The target was a bacterial peptidyl-prolyl cis-trans isomerase: MSKMYTSPPELRIDPAKNYTATLQTNKGEVEVEFFPADAPNTVNNFVCLAEDGYFDETPFHRIVKGFVIQGGDPTGTGSGGPGYQFNDETVTRDYERGILAMANAGPNTNGSQFFIVLDDLRGRLPKNYTIFGRVTGGLDVVDAIAETPTASGRSGEKSTPTEPVTLEKVTVSES

The starting binder was an antibody Fv, numbered sequentially along each chain: VH: QVQLQESGAEVMKPGASVKISCKATGYSLDMAGVEWMKQRPGGGLEYIGEIFPYRGDTYYNEKFKGKATFTADTSSNTAYMQLSSLTSEDSAVYYCARNFFLIDYWGQGTTLTVSS VL: DIELTQSPATLSVTPGDSVSLSCRASQSVSDYLHWYQQKSHEPPRLLIKYASQSVSGIPSRFSGSGSGTDFTLSINSVETEDFGMYFCGQDYERPLTFGGGTKLEIK

Predicted complex (target, then binder):
């Protein structure tokens, strides 16, 4: 079920608390921790969408080996989102393997799409993509997703998985 | 703001080569494709081809194979098109554009004049 | 290669008129047809995406319709800033192709 919203969620998280999640995929589970002090609005957005079931059964629609796996679009097209956009938050960390960051279409166009960094992109990827978390367990699952065969998609990029890779559910924990 | 800034106008002699740059700001070239187009005076737009910079995957319109070569330097967020063996038929305005599921932003254009 | 044929080649109008520009594809491109405006001495800019979808920052007087092979760009109440060239382009398949353009000019 693809949900649409009219505005970003109001801040519900406490940026001073710890937030983690389990990403259940058809390739296994990925454990993440969030950086709510770094990116409170972005973490709040992800948590609120996850708890509302927005990410349930969403694909990893773009896979670029050695670079990123990208998902969070219920349409699976790469052009979908939740019906709103919100501002970037300052990037103070480096794009290292296991980092979670927001995909966007340019400045201040965050919606729901995110990516997980597969390799050290320091000096390669400019700091235009809000970092909001990192993988703390299940990097082998991330790698299994990244090894999915790909073909040319609508954009012409050879990044479209040829077999299902699905984020089945996100379960968030607060401490 | 997403912006593509091309290199300045070029005047070249027949037989030479030229390299046109396309610097992106507001996004990473690794996250999108770069398309290249040619427009002669009074003419329509002609597709040259594309590069997806992270892997270096390219597509060239058959009409431009051997004429155009695409490269990218992701550390400077800049794409390049080299045109070789220039003739007067290569005199045109050249555009780079972002491919983010469609062509959505265009550079300002680079005017190339090839004359003896 | 998919050929896009635009008509008319030139459209002379008075500001305030409403107009339609045609683009016909030699084979179906589904809704993978986009409209671009090119004013004198400027690069093209995206007006309408996927045949009929609006683009942020583009005035609402621009609209698109059609699918498959026949597409229309409509401009309600042309303004003086709208004069220039209009191109359709398809990205259904490589190579990408563009129509020859319609010049919108003041009568």
């Amino acid at each position: 079920m693809s949900k649409m919203y009219t505005s970003p969620p109001e801040l519900r998280i406490d940026p001073a608390k710890n937030y983690t999640a389990t990403l259940q995929t058809n390739k296994g589970e990925v454990e993440v921790e969030f950086f709510p002090a770094d990116a409170p609005n972005t973490v709040n957005n992800f948590v609120c969408l996850a708890e509302d079931g927005y990410f349930d059964e969403t694909p990893f629609h773009r896979i670029v080996k050695g670079f990123v796996i990208q998902g969070g679009d219920p349409t699976g097209t790469g052009s979908g989102g939740p019906g709103y956009q919100f501002n970037d938050e300052t990037v103070t960390r480096d794009y290292e393997r296991g980092i979670l960051a927001m995909a966007n279409a340019g400045p201040n166009t965050n919606g729901s799409q995110f990516f997980i960094v597969l390799d050290d992109l320091r000096g390669r990827l400019p700091k235009n993509y809000t970092i909001f978390g990192r993988v703390t367990g299940g990097l082998d699952v991330v790698d299994a997703i990244a090894e999915t065969p790909t073909a040319s998609g609508r954009s012409g990029e050879k990044s479209t998985p040829t077999e299902p890779v699905t984020l089945e559910k996100v379960t968030v924990s607060e401490s | 703001q997403v912006q593509l800034q091309e290199s300045g106008a070029e005047v070249m002699k027949p037989g030479a080569s030229v390299k046109i740059s396309c610097k992106a700001t507001g996004y990473s070239l690794d996250m999108a494709g770069v398309e290249w187009m040619k427009q002669r005076p009074g003419g329509g737009l002609e597709y040259i081809g594309e590069i997806f910079p992270y892997r270096g995957d390219t597509y060239y319109n058959e009409k431009f194979k051997g004429k155009a070569t695409f490269t990218a330097d992701t550390s400077s967020n800049t794409a390049y098109m080299q045109l070789s063996s220039l003739t007067s038929e290569d005199s045109a305005v050249y555009y780079c554009a972002r491919n983010f599921f469609l062509i959505d932003y265009w550079g300002q254009g680079t005017t190339l004049t090839v004359s003896s | 290669d998919i050929e896009l044929t635009q008509s008319p080649a030139t459209l002379s109008v008075t500001p305030g008129d409403s107009v339609s520009l045609s683009c016909r594809a030699s084979q179906s491109v589904s809704d993978y047809l986009h409209w671009y405006q090119q004013k004198s001495h400027e690069p093209p800019r995206l007006l309408i995406k996927y045949a009929s979808q609006s683009v942020s920052g583009i005035p609402s007087r621009f609209s698109g319709s059609g699918s498959g092979t026949d597409f229309t760009l409509s401009i309600n109440s042309v303004e003086t800033e709208d004069f220039g060239m209009y191109f359709c382009g398809q990205d259904y398949e490589r190579p990408l192709t563009f129509g020859g353009g319609t010049k919108l000019e003041i009568k």

The site combined strands bearing Arg62, Val64, Phe67 and Phe115 with surrounding loops, notably Arg124 to Tyr129 and Arg154 to Lys158. All structures and binding effects described here were computed and await experimental confirmation. Each step mutated the best design so far, termed the parent.

The first step combined heavy-chain Ser28→Lys and Tyr54→Ile, and the predicted result was much poorer binding. In CDR-H1, Ser28 had rested against the target's Pro126 and Tyr129, while Tyr54 in CDR-H2 had covered Val64 and Phe67. The variant could not be placed reliably, leaving the cause unresolved.

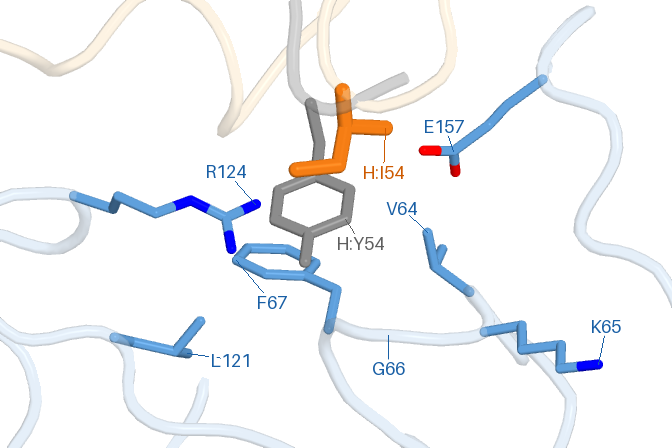
Heavy-chain Tyr54→Ile near Val64, Phe67 and Arg124, with the old side chain gray, the new one orange and target residues blue. These views use one predicted model apiece and draw its polar contacts as dashes; the text counts only contacts that most of the models share.

With heavy-chain Ser28→Thr, Asp30→Glu and Phe52→Tyr and light-chain Arg94→Gly in place, the binder was predicted to fall far short of the parent. Asp30 had formed a salt bridge with the target's Arg124, Phe52 had lain against Gly156 and Glu157, and Arg94 had hydrogen-bonded to the Ser155 backbone. Again, no dependable structure emerged to explain the loss.

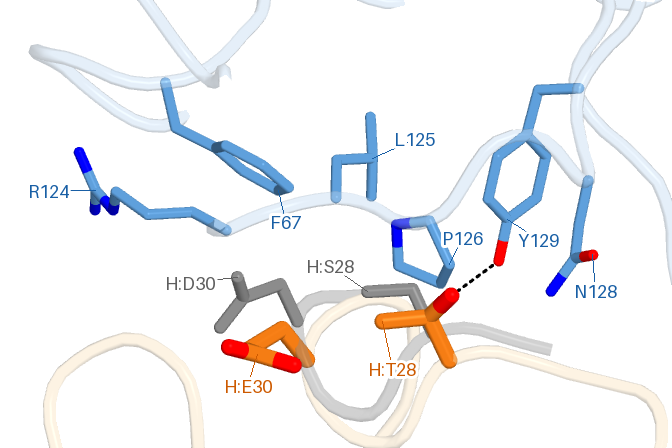
Heavy-chain Ser28→Thr and Asp30→Glu near Phe67, Arg124 and Tyr129.

The variant with heavy-chain Arg98→Leu and light-chain Tyr32→Ser lost much of its predicted affinity. Leucine could not reproduce the hydrogen bond from Arg98, in CDR-H3, to the target's Ala105 backbone. Ser32 hydrogen-bonded to Arg154 but lacked the ring that had lain against it, and CDR-H1 contacts also shifted.

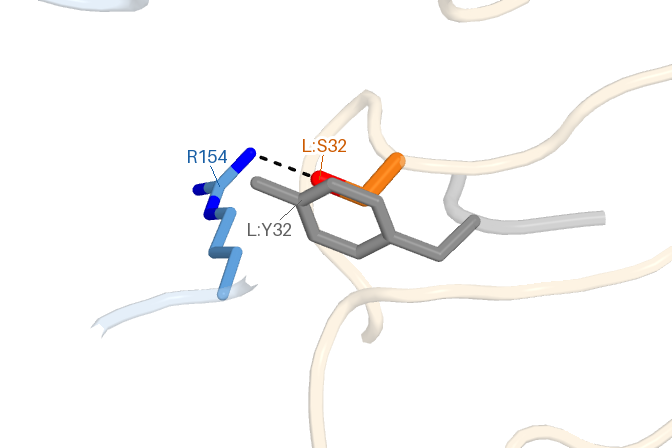
Light-chain Tyr32→Ser beside Arg154.

When heavy-chain Gly26→Thr, Phe52→Ser, Tyr54→His and Arg98→Tyr were combined, modelled binding suffered severely. These mutations replaced both rings through which CDR-H2 met the target, along with the arginine that reached Ala105, but the variant's placement was too uncertain to apportion blame.

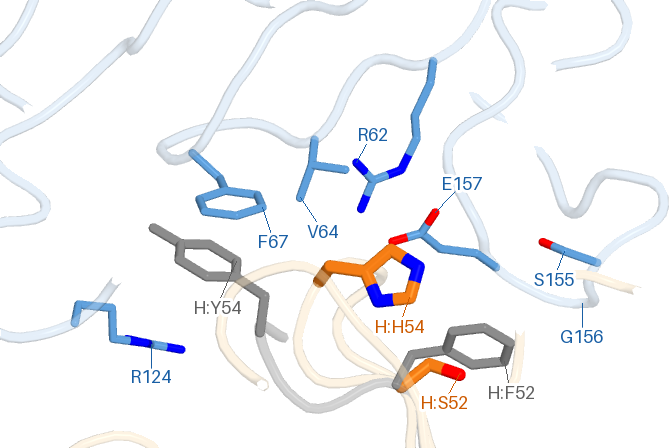
Heavy-chain Tyr54→His and Phe52→Ser, overlaid on the parent's pose, near Phe67, Gly156 and Glu157.

Compared with the parent, the binder carrying heavy-chain Gly26→Pro and Tyr54→His showed a large loss of predicted affinity. Pro26 made new contacts with the target's Pro107 and Asn128. His54 still met Val64 and Phe67 but lacked the hydrogen bond to Gly66, and Asp30 lost its backbone bond to Arg62. Proline may have constrained CDR-H1 unfavorably, though its effect was not isolated.

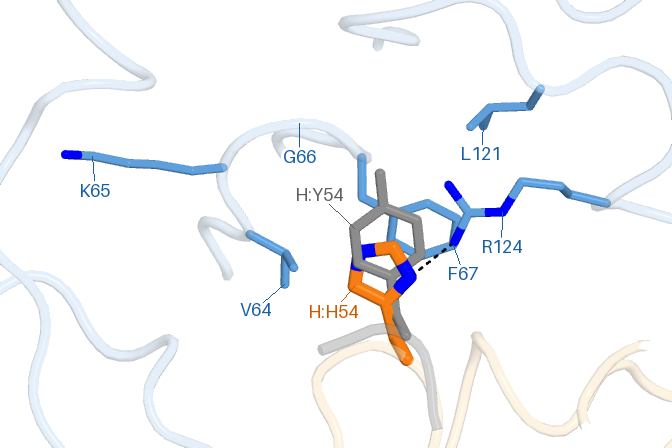
Heavy-chain Tyr54→His near Val64, Gly66 and Phe67.

For heavy-chain Ser28→Ala and Asp30→Asn, the computed outcome was improved binding. Ala28 kept the backbone hydrogen bond to the target's Tyr129 and added contact with Leu125. Asn30 stayed against Phe67 and exchanged the Arg124 salt bridge for a bond to that residue's backbone. This largely nonpolar patch seemed to suit less polar side chains, and the variant became the parent.

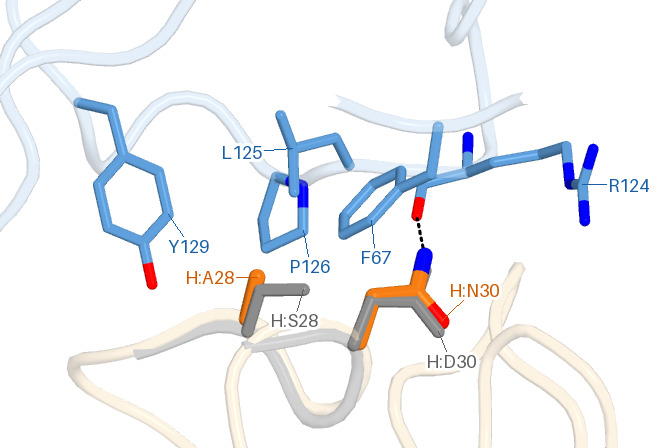
Heavy-chain Ser28→Ala and Asp30→Asn near Phe67, Arg124, Leu125 and Tyr129.

With heavy-chain Met31→Asp and Phe101→Thr and light-chain Tyr50→Glu and Asp91→Tyr, the binder was expected to underperform the parent by a wide margin. Asp31 and Glu50 formed salt bridges with the target's Arg62 and Arg154, respectively. However, methionine's packing among Phe67, Phe115 and Tyr129 vanished, and the new ion pairs probably could not repay the loss of that hydrophobic fit.

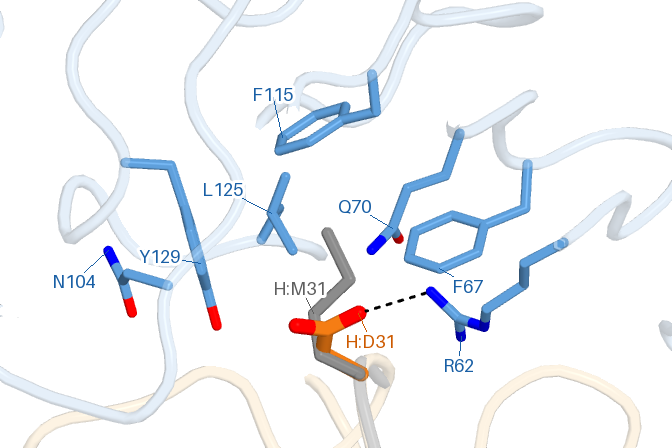
Heavy-chain Met31→Asp near Arg62, Phe67, Phe115 and Tyr129.

The variant with heavy-chain Asp57→Glu and light-chain Arg94→Leu lost substantial affinity in the model. Glu57 only grazed the target's Glu157 and Lys158, while Leu94, having no polar group on its side chain, gave up the hydrogen bond to the Ser155 backbone.

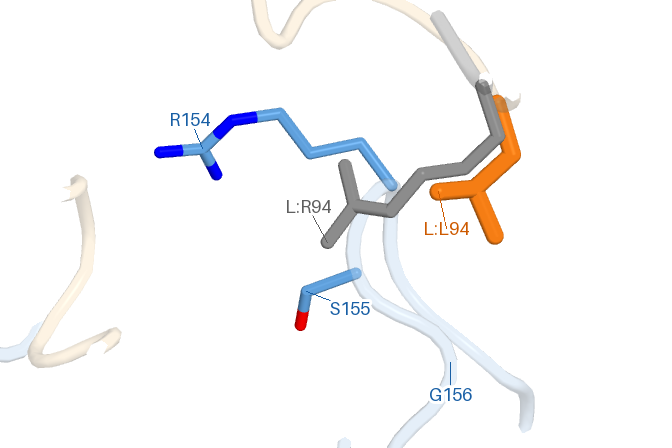
Light-chain Arg94→Leu near Arg154, Ser155 and Gly156.

When heavy-chain Asp57→Glu was instead joined by heavy-chain Phe101→Tyr and light-chain Tyr92→Asn, predicted binding improved. The longer Glu57 now reached the target's Lys158 backbone. Tyr101 remained against Gly78 and gained a backbone hydrogen bond to Arg154, whereas Asn92 made no lasting contact. All three were carried forward, and the tolerance of Glu57 suggested that Leu94 had caused the preceding loss.

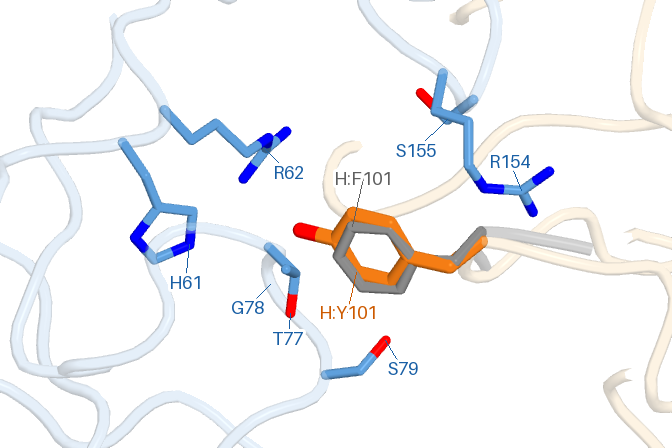
Heavy-chain Phe101→Tyr near Gly78 and Arg154.

Relative to this parent, the binder carrying heavy-chain Gly26→Asn, Phe52→Asn and Leu102→Phe and light-chain Tyr50→Arg showed a steep loss of computed affinity. Asn52 traded ring packing on the target's Gly156 for a hydrogen bond, and neither Phe102 nor Arg50 engaged the target. Light-chain Asp91 lost its salt bridge to Arg154, perhaps because the added positive charge disturbed that region.

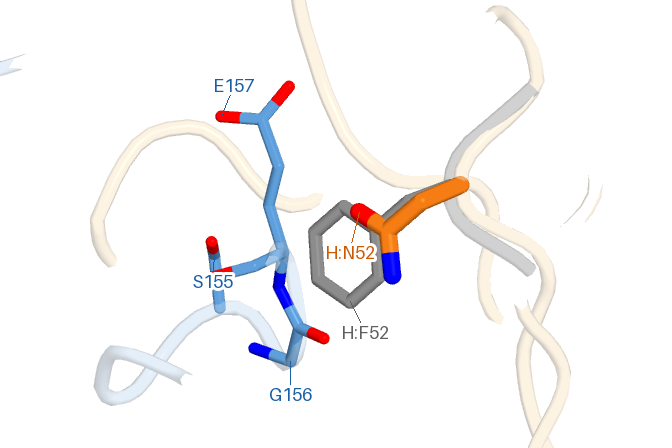
Heavy-chain Phe52→Asn beside Ser155, Gly156 and Glu157.

For heavy-chain Asn30→Leu, Phe52→Tyr, Tyr54→Ser and Arg55→Asp, the prediction was stronger binding. Leu30 nestled against the target's Phe67, Arg124 and Leu125 and restored the backbone bond to Arg62. Tyr52 extended its contact to Ser155, Ser54 hydrogen-bonded to Glu157, and Asp55 bonded to the Lys158 backbone. Better hydrophobic packing and a closer grip on this loop plausibly outweighed the lost Val64 and Gly66 contacts. The four mutations entered the parent together.

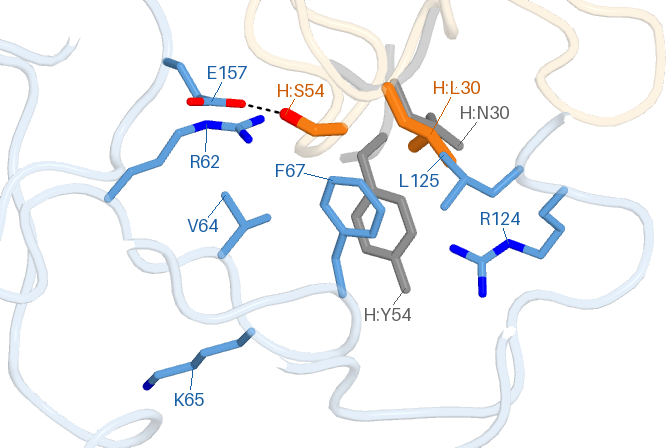
Heavy-chain Tyr54→Ser and Asn30→Leu near Phe67, Arg124, Leu125 and Glu157.

With heavy-chain Ala28→Gly, Leu30→Asn and Ser54→Tyr in place, the binder was predicted to underperform the parent. Gly28 kept its backbone bond but no longer packed against the target's Pro126 and Tyr129, and Asn30 relinquished Leu125. Tyr54 regained Val64 and Gly66, while Asp55 let go of Glu157 and Lys158.

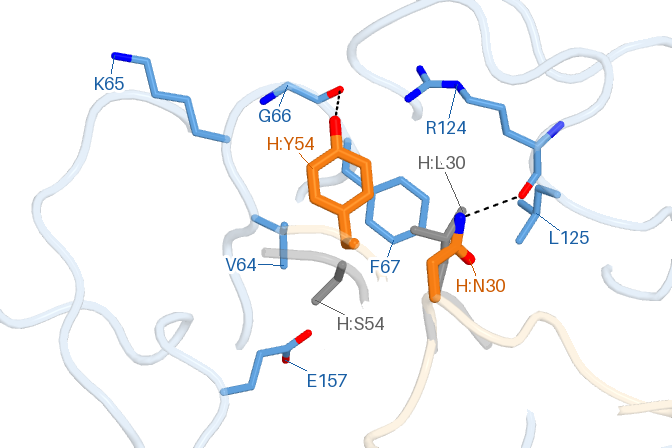
Heavy-chain Leu30→Asn and Ser54→Tyr near Val64, Phe67, Arg124 and Glu157.

The variant with heavy-chain Ser54→Lys and Tyr101→Asn and light-chain Asp91→Glu and Asn92→Trp lost a great deal of predicted affinity. Lys54 reached the target's Glu157 and Lys158, apparently displacing Asp55. Asn101 hydrogen-bonded to Gly78 without packing on it, and Trp92 found no partner. Glu91 kept its charge yet lost the Arg154 salt bridge, suggesting that side-chain length mattered.

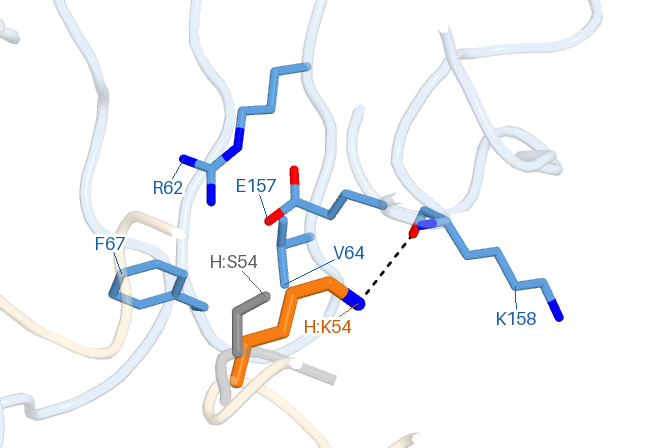
Heavy-chain Ser54→Lys near Val64, Glu157 and Lys158.

When heavy-chain Met31→Leu, Ser54→Thr and Glu57→Ile were combined, computed binding suffered greatly. Branched Leu31 touched the target's Leu125 but missed Phe115, and Ile57 forfeited the salt bridge that Glu57 had by then formed with Lys158. Thr54 preserved the Glu157 bond, but Asp55 again disengaged.

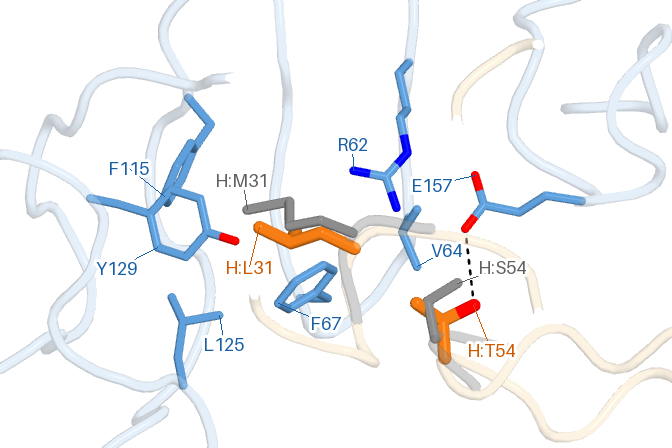
Heavy-chain Met31→Leu and Ser54→Thr near Phe67, Phe115 and Glu157.

The best design therefore carried heavy-chain Ser28→Ala, Asp30→Leu, Phe52→Tyr, Tyr54→Ser, Arg55→Asp, Asp57→Glu and Phe101→Tyr, with light-chain Tyr92→Asn. Its interface was modelled with confidence, and it was predicted to bind far better than the start: VH: QVQLQESGAEVMKPGASVKISCKATGYALLMAGVEWMKQRPGGGLEYIGEIYPSDGETYYNEKFKGKATFTADTSSNTAYMQLSSLTSEDSAVYYCARNFYLIDYWGQGTTLTVSS VL: DIELTQSPATLSVTPGDSVSLSCRASQSVSDYLHWYQQKSHEPPRLLIKYASQSVSGIPSRFSGSGSGTDFTLSINSVETEDFGMYFCGQDNERPLTFGGGTKLEIK

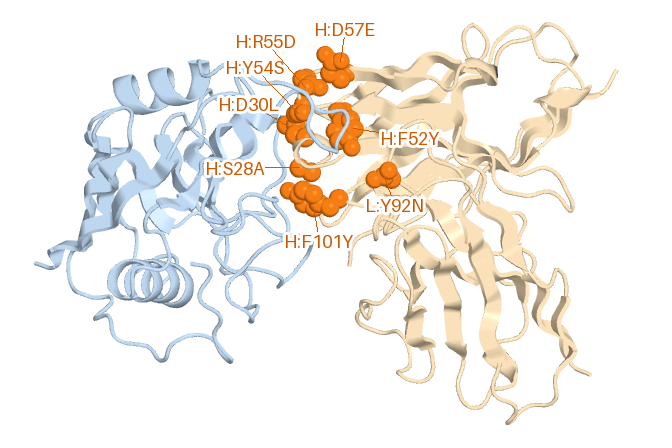
The whole final complex, with the target pale blue, the binder pale orange and side chains differing from the start as orange spheres.

Although no mutation was tested alone, the predictions favored a hydrophobic CDR-H1: small alanine at heavy-chain 28 against the target's Pro126 and Tyr129, leucine at 30 beside Phe67 and Leu125, and flexible methionine at 31 reaching Phe115. Along the target's Ser155 to Lys158, they favored an aromatic ring at heavy-chain 52, serine at 54 and acidic residues at 55 and 57. Heavy-chain Arg98, Phe100 and Tyr101 supplied contacts near Ala105 and Gly78, while light-chain Tyr32 and Asp91 held Arg154. The predictions disfavored variants that put charge at heavy-chain 31, removed these rings, replaced heavy-chain Gly26 or Arg98 or light-chain Asp91 or Arg94, or enlarged heavy-chain 54 once Asp55 was present.